Designing a Minibinder for a Solirubrobacter Anti-Sigma Factor Antagonist

The target is an anti-sigma factor antagonist from Solirubrobacter, possibly a single domain of the protein.

Target sequence: MKPPVFEIESREADGTVLLALSGELDLAGAPELDAALSSVREAGKGLTIDLSELDFIDSSGLGVLVRFHNAAGTAGYEYSVIAGPPPVHRAFVLSGLDQALPFAARS

Starting binder sequence: SFLLAVFALKFLLPTMKEAVEYMSEKGWSAEAQRAFALRKYKLTKDHIENSIDHSEENKKALIALLNEIYKSVLETVDELERQ

Folding the sequences together gives this model.
């Protein structure tokens, strides 16, 4: 059985940070993600948010991503998102964020 | 606000159902699916109960909705187990 602990793993190559999310992104994990996203943006590094190992997301997690997206747009900061498995991606579809956020061309 | 909390709860239902369906597809037991559902239920219930933004009447309404969501998710787990 897979443990439900939300984790952010950071990897960096060529000035781009990959933030790989795993576990369940909810009320408990949202502040950690907010802090991690802010830190990478403030460092001025490229960013890819990798949801491929994420098991669950709710409105708390989506809210963090929306706020980050709005701040990135205001700052002219470009980033990309790797989509998660079907239940995770469905949350973006249900909220309309699948059209708004910069999902990389992958399936 | 209360309306935003209602929308967040209504969003929770389909995301939890899809999560247990995916767990079932990946071979996770019904017991693991129920443990997941209980974990989300408890986290959300604690958040509602400890909120300073809602009246006691509104907390009661939100918890009633959460209870119905939890019941519906468990019914989905039962249905998947019978397949």
């Amino acid at each position: 059985m897979k443990p439900p602990v939300f984790e952010i793993e950071s990897r960096e190559a060529d000035g781009t940070v990959l933030l790989a999310l795993s576990g369940e992104l909810d009320l408990a994990g949202a502040p950690e993600l907010d802090a991690a996203l802010s830190s990478v943006r403030e460092a001025g590094k490229g960013l890819t948010i990798d949801l491929s190992e994420l098991d669950f997301i709710d409105s708390s997690g989506l809210g963090v991503l929306v706020r980050f997206h709005n701040a990135a747009g205001t700052a002219g900061y470009e980033y990309s998102v790797i989509a998660g498995p079907p239940p995770v991606h469905r949350a973006f579809v249900l909220s309309g964020l699948d059209q708004a956020l910069p999902f990389a061309a992958r399936s | 606000s209360f309306l935003l909390a209602v929308f967040a709860l209504k969003f929770l239902l389909p995301t939890m159902k899809e999560a247990v369906e995916y767990m079932s597809e990946k071979g996770w037991s019904a017991e693991a699916q129920r443990a997941f559902a209980l974990r989300k239920y408890k986290l959300t219930k604690d958040h509602i109960e400890n909120s300073i933004d809602h009246s006691e009447e509104n907390k009661k309404a939100l918890i009633a909705l959460l209870n119905e969501i939890y019941k519906s998710v468990l019914e989905t787990v039962d249905e998947l187990e019978r397949q």

All complexes described here are computer models, and every binding outcome is a prediction drawn from them rather than a measurement.

Round 1. Carrying Phe11→Trp and Glu18→Lys, the binder forms a complex predicted to be far less stable than that of the template, the best design so far, which at this point is the starting sequence. Both positions lie in the binder's first helix. Phe11 packs against the target's Asp58, Leu62, Ala91 and Leu94, while Glu18 rests on Pro87 and forms a salt bridge with Arg90. The variant cannot be placed confidently on the target. Tryptophan may be too bulky, and lysine would face a like charge, but their effects cannot be separated.

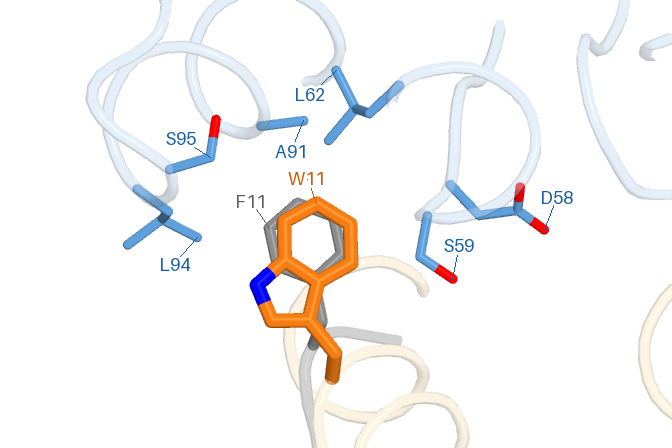
Phe11→Trp near the target's Asp58, Leu62, Ala91 and Leu94, with the old side chain in gray, the new one in orange and target residues in blue. Dashes in these pictures mark polar contacts in a single prediction; some don't hold up in repeat predictions, and the text doesn't count them.

Round 2. Lys40→Gln is predicted to be detrimental to binding. From the binder's second helix, Lys40 lies against the target's Phe56 and forms salt bridges with two acidic loop residues, Glu24 and Asp26. Glutamine can donate hydrogen bonds but has no charge to offer this pair, which may be why no reliable binding mode emerges.

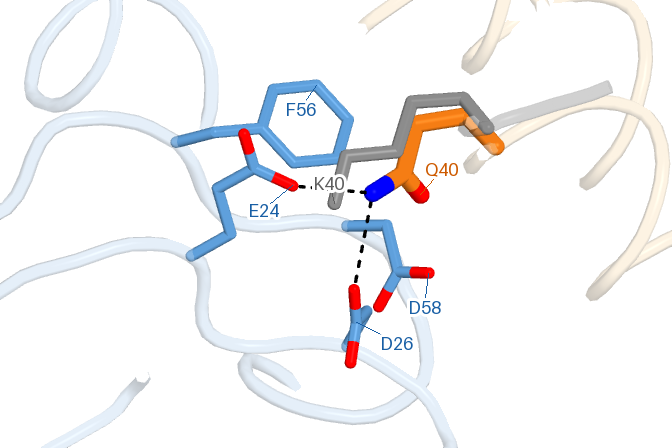
Lys40→Gln beside the target's Glu24, Asp26, Phe56 and Asp58.

Round 3. In the model, the Lys40→Asn variant looks like a far worse binder than the template. Its position on the target is again uncertain. Asparagine is neutral and shorter still than glutamine, so the two results together suggest that the target's acidic pair needs both the charge and the reach of lysine.

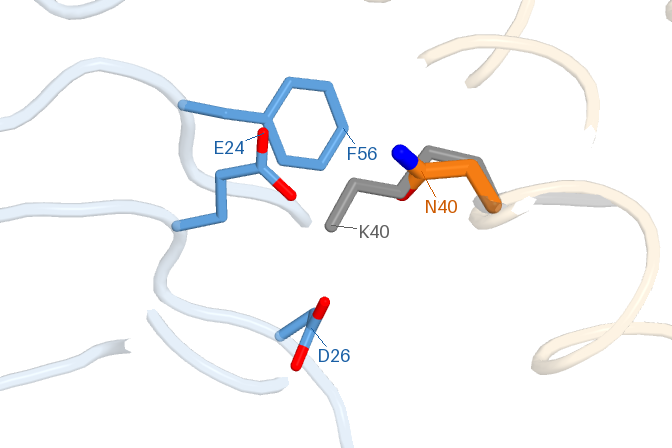
Lys40→Asn, with the variant laid onto the template's pose, near the target's Glu24, Asp26 and Phe56.

Round 4. The mutation Glu18→Asp is predicted to stabilize binding. Like glutamate, aspartate packs against the target's Pro87 and Arg90 and forms a salt bridge with the arginine. The unchanged contacts do not explain the gain, although a shorter side chain may give up less freedom on binding. This variant becomes the template.

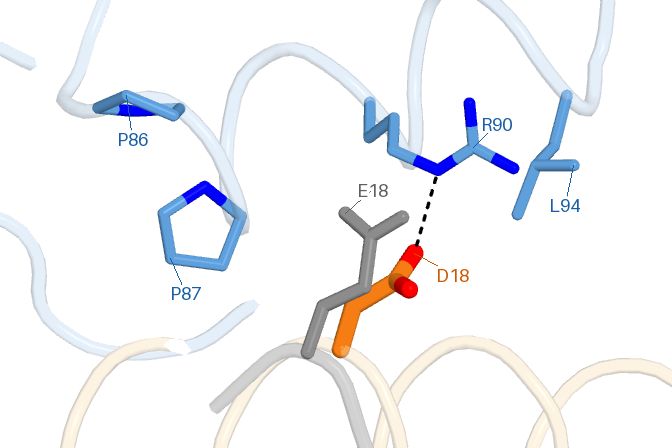
Glu18→Asp beside the target's Pro86, Pro87, Arg90 and Leu94.

Round 5. With Arg39→Glu and Leu43→Phe, the modeled complex appears far less stable than the template's. In the binder's second helix, Arg39 touches the target's Pro4 and pairs with Glu24, and Leu43 covers the loop formed by Asp26, Leu27 and Ala28. The variant finds no dependable pose. Charge repulsion from Glu24 is a plausible cause, as is crowding by the phenyl ring.

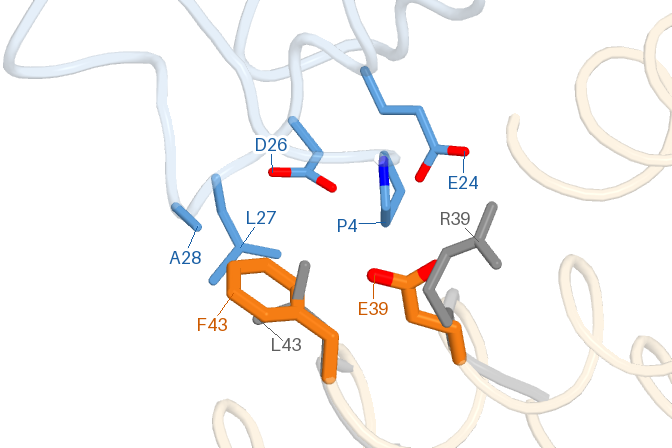
Arg39→Glu and Leu43→Phe, with the variant laid onto the template's pose, near the target's Pro4, Glu24, Asp26, Leu27 and Ala28.

Round 6. Together, Tyr22→Ile and His47→Tyr are expected to be highly detrimental to binding. Tyr22, in the binder's first helix, lies across the target's Pro85, Pro86 and Pro87, and His47, in the second, touches Leu27. The model cannot settle on a placement for the variant. Aromatic rings stack well on proline, so isoleucine may be a poor substitute, but the larger ring at position 47 could also be responsible.

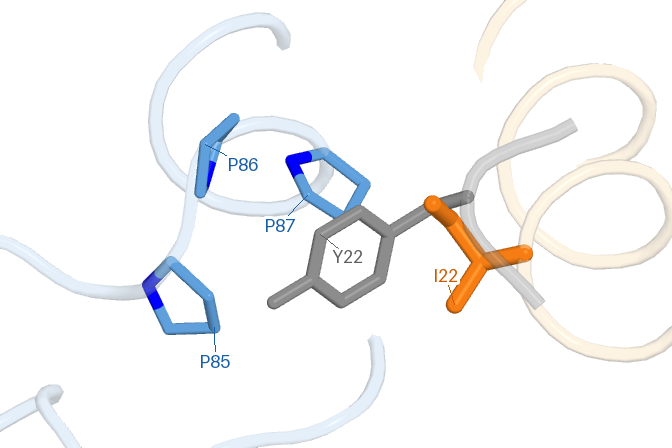
Tyr22→Ile beside the target's Pro85, Pro86 and Pro87.

Round 7. The Leu12→Phe variant looks, by prediction, like a much weaker binder than the template. Leu12, in the binder's first helix, only grazes the target's Phe56 and Asp58, yet replacing it leaves the binding mode unresolved. So light a contact explains little. The rigid ring may crowd the interface or disturb the binder's own packing.

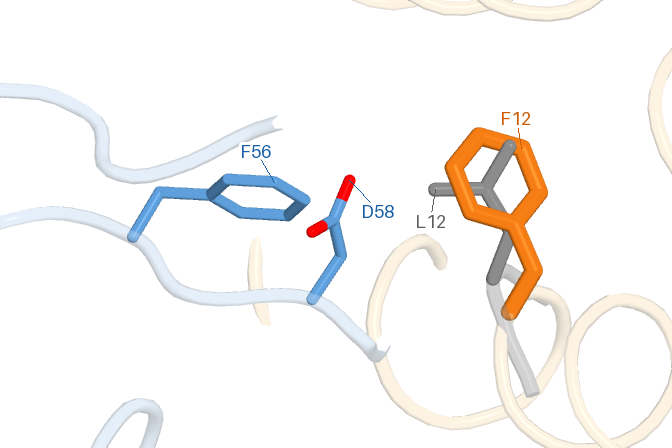
Leu12→Phe near the target's Phe56 and Asp58.

Round 8. The pair Ala61→Lys and Ile69→Val is predicted to stabilize binding. Both positions belong to the binder's third helix, and neither makes lasting contact with the target before or after mutation. Any benefit is presumably indirect, perhaps through the fold or overall charge. Both mutations enter the template.

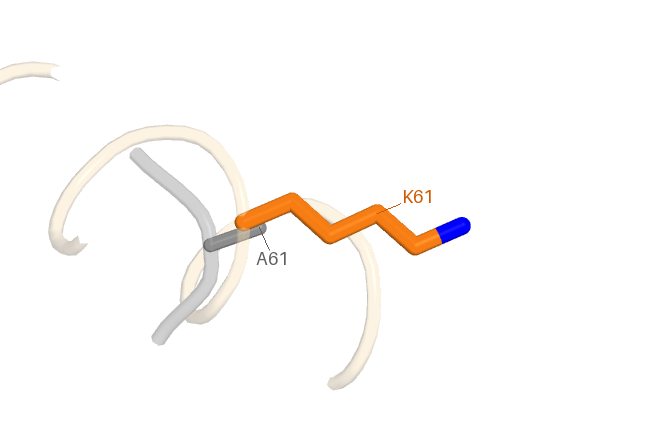
Ala61→Lys, with no target residue close enough to be drawn.

Round 9. Carrying Thr15→Val and Val77→Ile, the complex is computed to be more stable than the template's. Thr15, in the binder's first helix, packs against the target's Ala91. Valine keeps that contact and adds one with Phe56, and exchanging a hydroxyl for a methyl group plausibly suits these nonpolar neighbors. Position 77, in the third helix, stays clear of the target, though an indirect contribution cannot be excluded. Both mutations are kept.

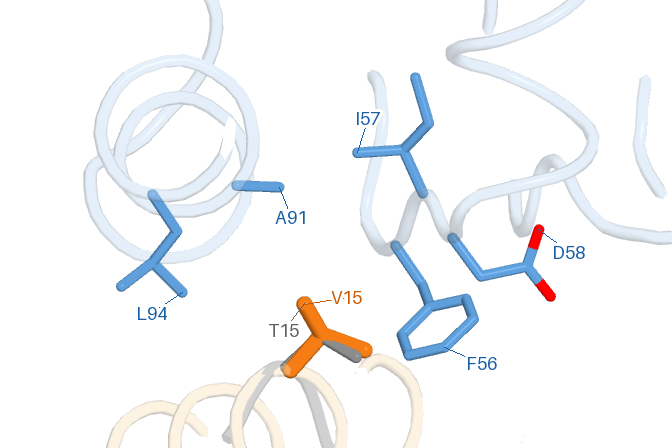
Thr15→Val among the target's Phe56, Ile57, Asp58, Ala91 and Leu94.

Round 10. Pro14→Ile is predicted to benefit binding. Pro14, in the binder's first helix, packs against the target's Leu94, which isoleucine only brushes. Nearby, the binder's Val15 gains contact with the target's Asp58, and Phe11 loses contact with Ser95. These shifts do not clearly account for the improvement. Proline cannot donate a backbone hydrogen bond, so removing it may let the helix form and seat more regularly. Ile14 joins the template.

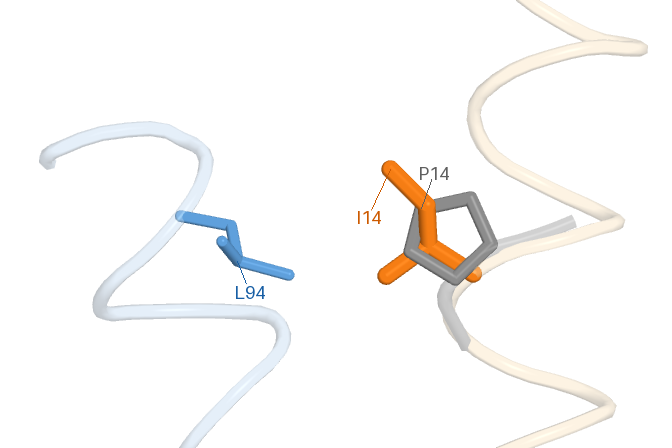
Pro14→Ile beside the target's Leu94.

Round 11. The variant with Gly27→Met and Phe36→Gly looks like a far poorer binder than the template in the model, which cannot dock it with confidence. Gly27 sits in a binder loop with no steady target contact, whereas Phe36, in the second helix, packs against the target's Glu24 and Phe56. Glycine removes that ring and tends to weaken helices. This is the likelier cause, although the loop may also miss its flexible glycine.

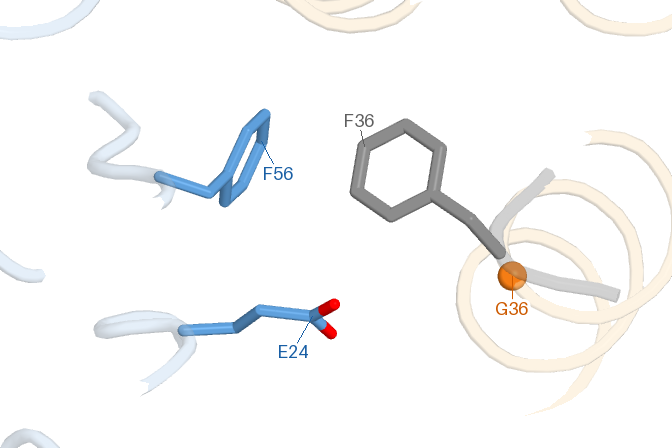
Phe36→Gly, with the variant laid onto the template's pose, near the target's Glu24 and Phe56.

Round 12. Phe36→Lys with Leu43→Lys is predicted to be strongly destabilizing for binding. The new lysines form salt bridges with the target's Glu24 and Asp26, respectively. However, position 36 no longer packs on the target's Phe56, position 43 leaves Leu27 and Ala28, and the binder's Val15 loses Asp58. Added ion pairs apparently cannot repay the lost nonpolar packing, perhaps because the binder's Arg39 and Lys40 already engage these acids.

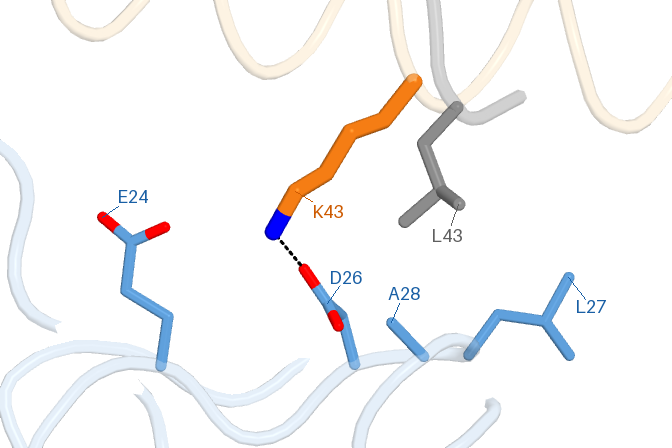
Leu43→Lys beside the target's Glu24, Asp26, Leu27 and Ala28.

Round 13. With Gly27→Asn and Leu43→Gln, the predicted complex appears less stable than the template's. The binder's loop position 27 still makes no steady contact. Gln43 just grazes the target's Asp26, where leucine covers Asp26 through Ala28, and the binder's Val15 again loses Asp58. A polar amide seems a poor match for this largely nonpolar loop, though the effect of Asn27 is not isolated.

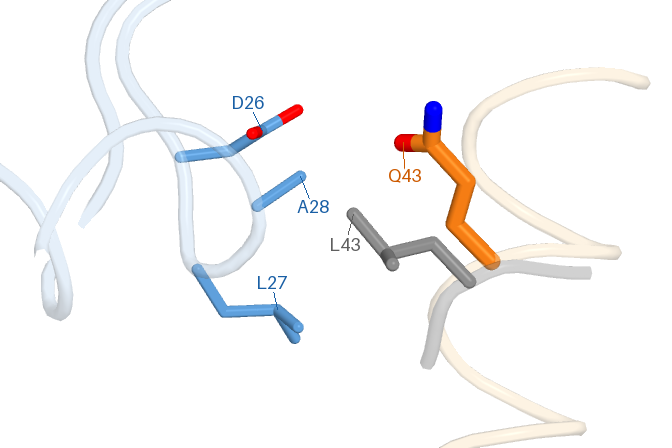
Leu43→Gln near the target's Asp26, Leu27 and Ala28.

Round 14. The combination of Met16→Trp and Asp18→Val is computed to be very harmful to binding. In the binder's first helix, Trp16 packs on the target's Phe56 as methionine does, and Val18 touches Pro87 and Arg90 but cannot form the salt bridge. Elsewhere, the binder's Phe11 trades the target's Asp58 for Ser95, Leu12 gains Asp58, Tyr22 loses Pro86, and Lys40 stops packing on Glu24. The bulky indole, the missing charge or both may unsettle the interface.

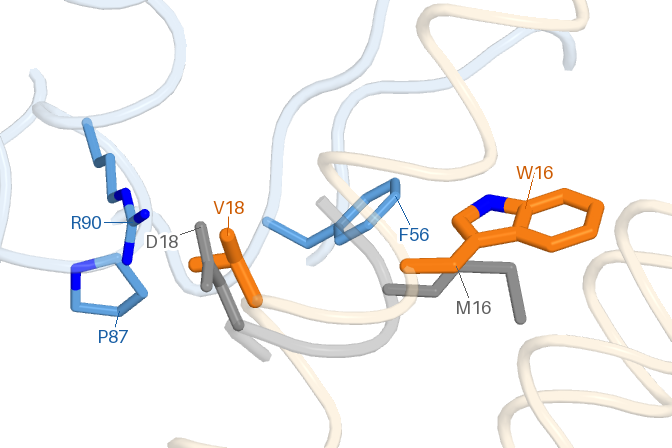
Met16→Trp and Asp18→Val with the target's Phe56, Pro87 and Arg90.

Round 15. The variant with Tyr22→Glu and Leu43→Val looks like a far worse binder than the template, according to the model. The binder's Glu22 keeps the target's Pro87 but loses Pro86, and Val43 makes only faint contact with Asp26, Leu27 and Ala28. Both sites lose packing, and either could drive the result. Valine's weak contact suggests that position 43 needs length as well as nonpolar character.

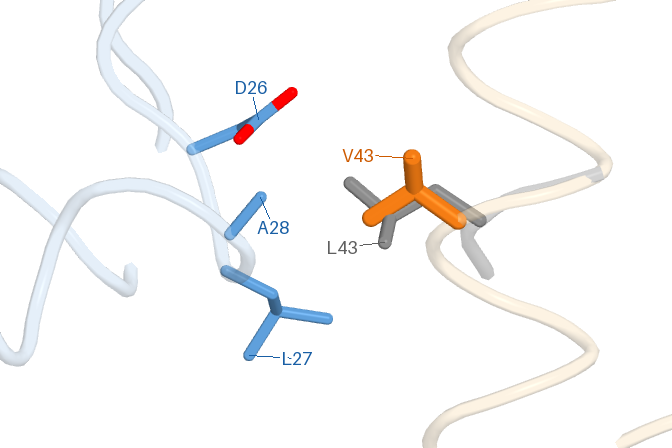
Leu43→Val near the target's Asp26, Leu27 and Ala28.

Round 16. Phe11→Gly is predicted to destabilize binding severely. In the binder's first helix, Phe11 packs against the target's Asp58, Ser59, Leu62 and Ala91, whereas glycine makes no lasting contact at all. Since this mutation stands alone, it points to the ring as an anchor, although glycine may also loosen the helix.

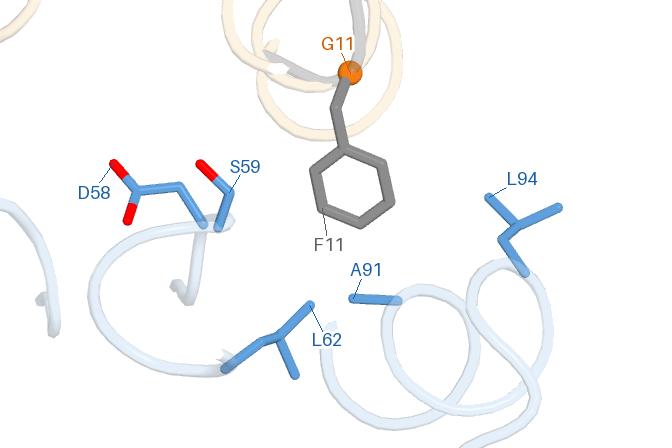
Phe11→Gly among the target's Asp58, Ser59, Leu62, Ala91 and Leu94.

The best design is the template established in round 10, which carries Pro14→Ile, Thr15→Val, Glu18→Asp, Ala61→Lys, Ile69→Val and Val77→Ile. Its interface is modeled with confidence, and it is predicted to bind far better than the starting design.

Final binder sequence: SFLLAVFALKFLLIVMKDAVEYMSEKGWSAEAQRAFALRKYKLTKDHIENSIDHSEENKKKLIALLNEVYKSVLETIDELERQ

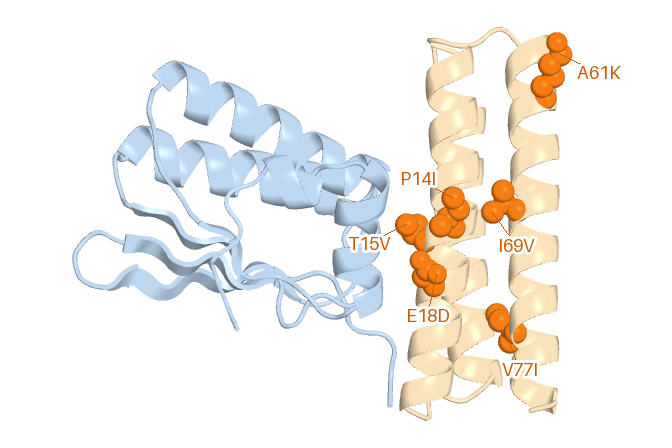
The whole final complex, with the target in pale blue, the binder in pale orange and side chains that differ from the start as orange spheres.

For this target, the predictions favor a binder that presents two helices with closely fitted nonpolar side chains and a few well-placed charges. On the first helix, they favor Phe11 against the target's Leu62 and Ala91, a short acid at position 18 for Arg90, and the ring of Tyr22 on Pro86 and Pro87. The target's Phe56 is a central contact, met by the binder's Val15, Met16, Ala19, Phe36 and Lys40. On the second helix, Arg39 and Lys40 supply long, positive side chains for the target's Glu24 and Asp26, while Leu43 covers the adjoining loop and His47 touches Leu27.

Single mutations give the firmest guidance: the predictions favor isoleucine over proline at binder position 14 and aspartate over glutamate at 18, and they disfavor glycine at 11, phenylalanine at 12 and neutral amides at 40. Paired mutations suggest, less certainly, avoiding tryptophan at 11 or 16, charge reversal at 18 or 39, loss of the rings at 22 and 36, and polar, shorter or bulkier replacements for Leu43.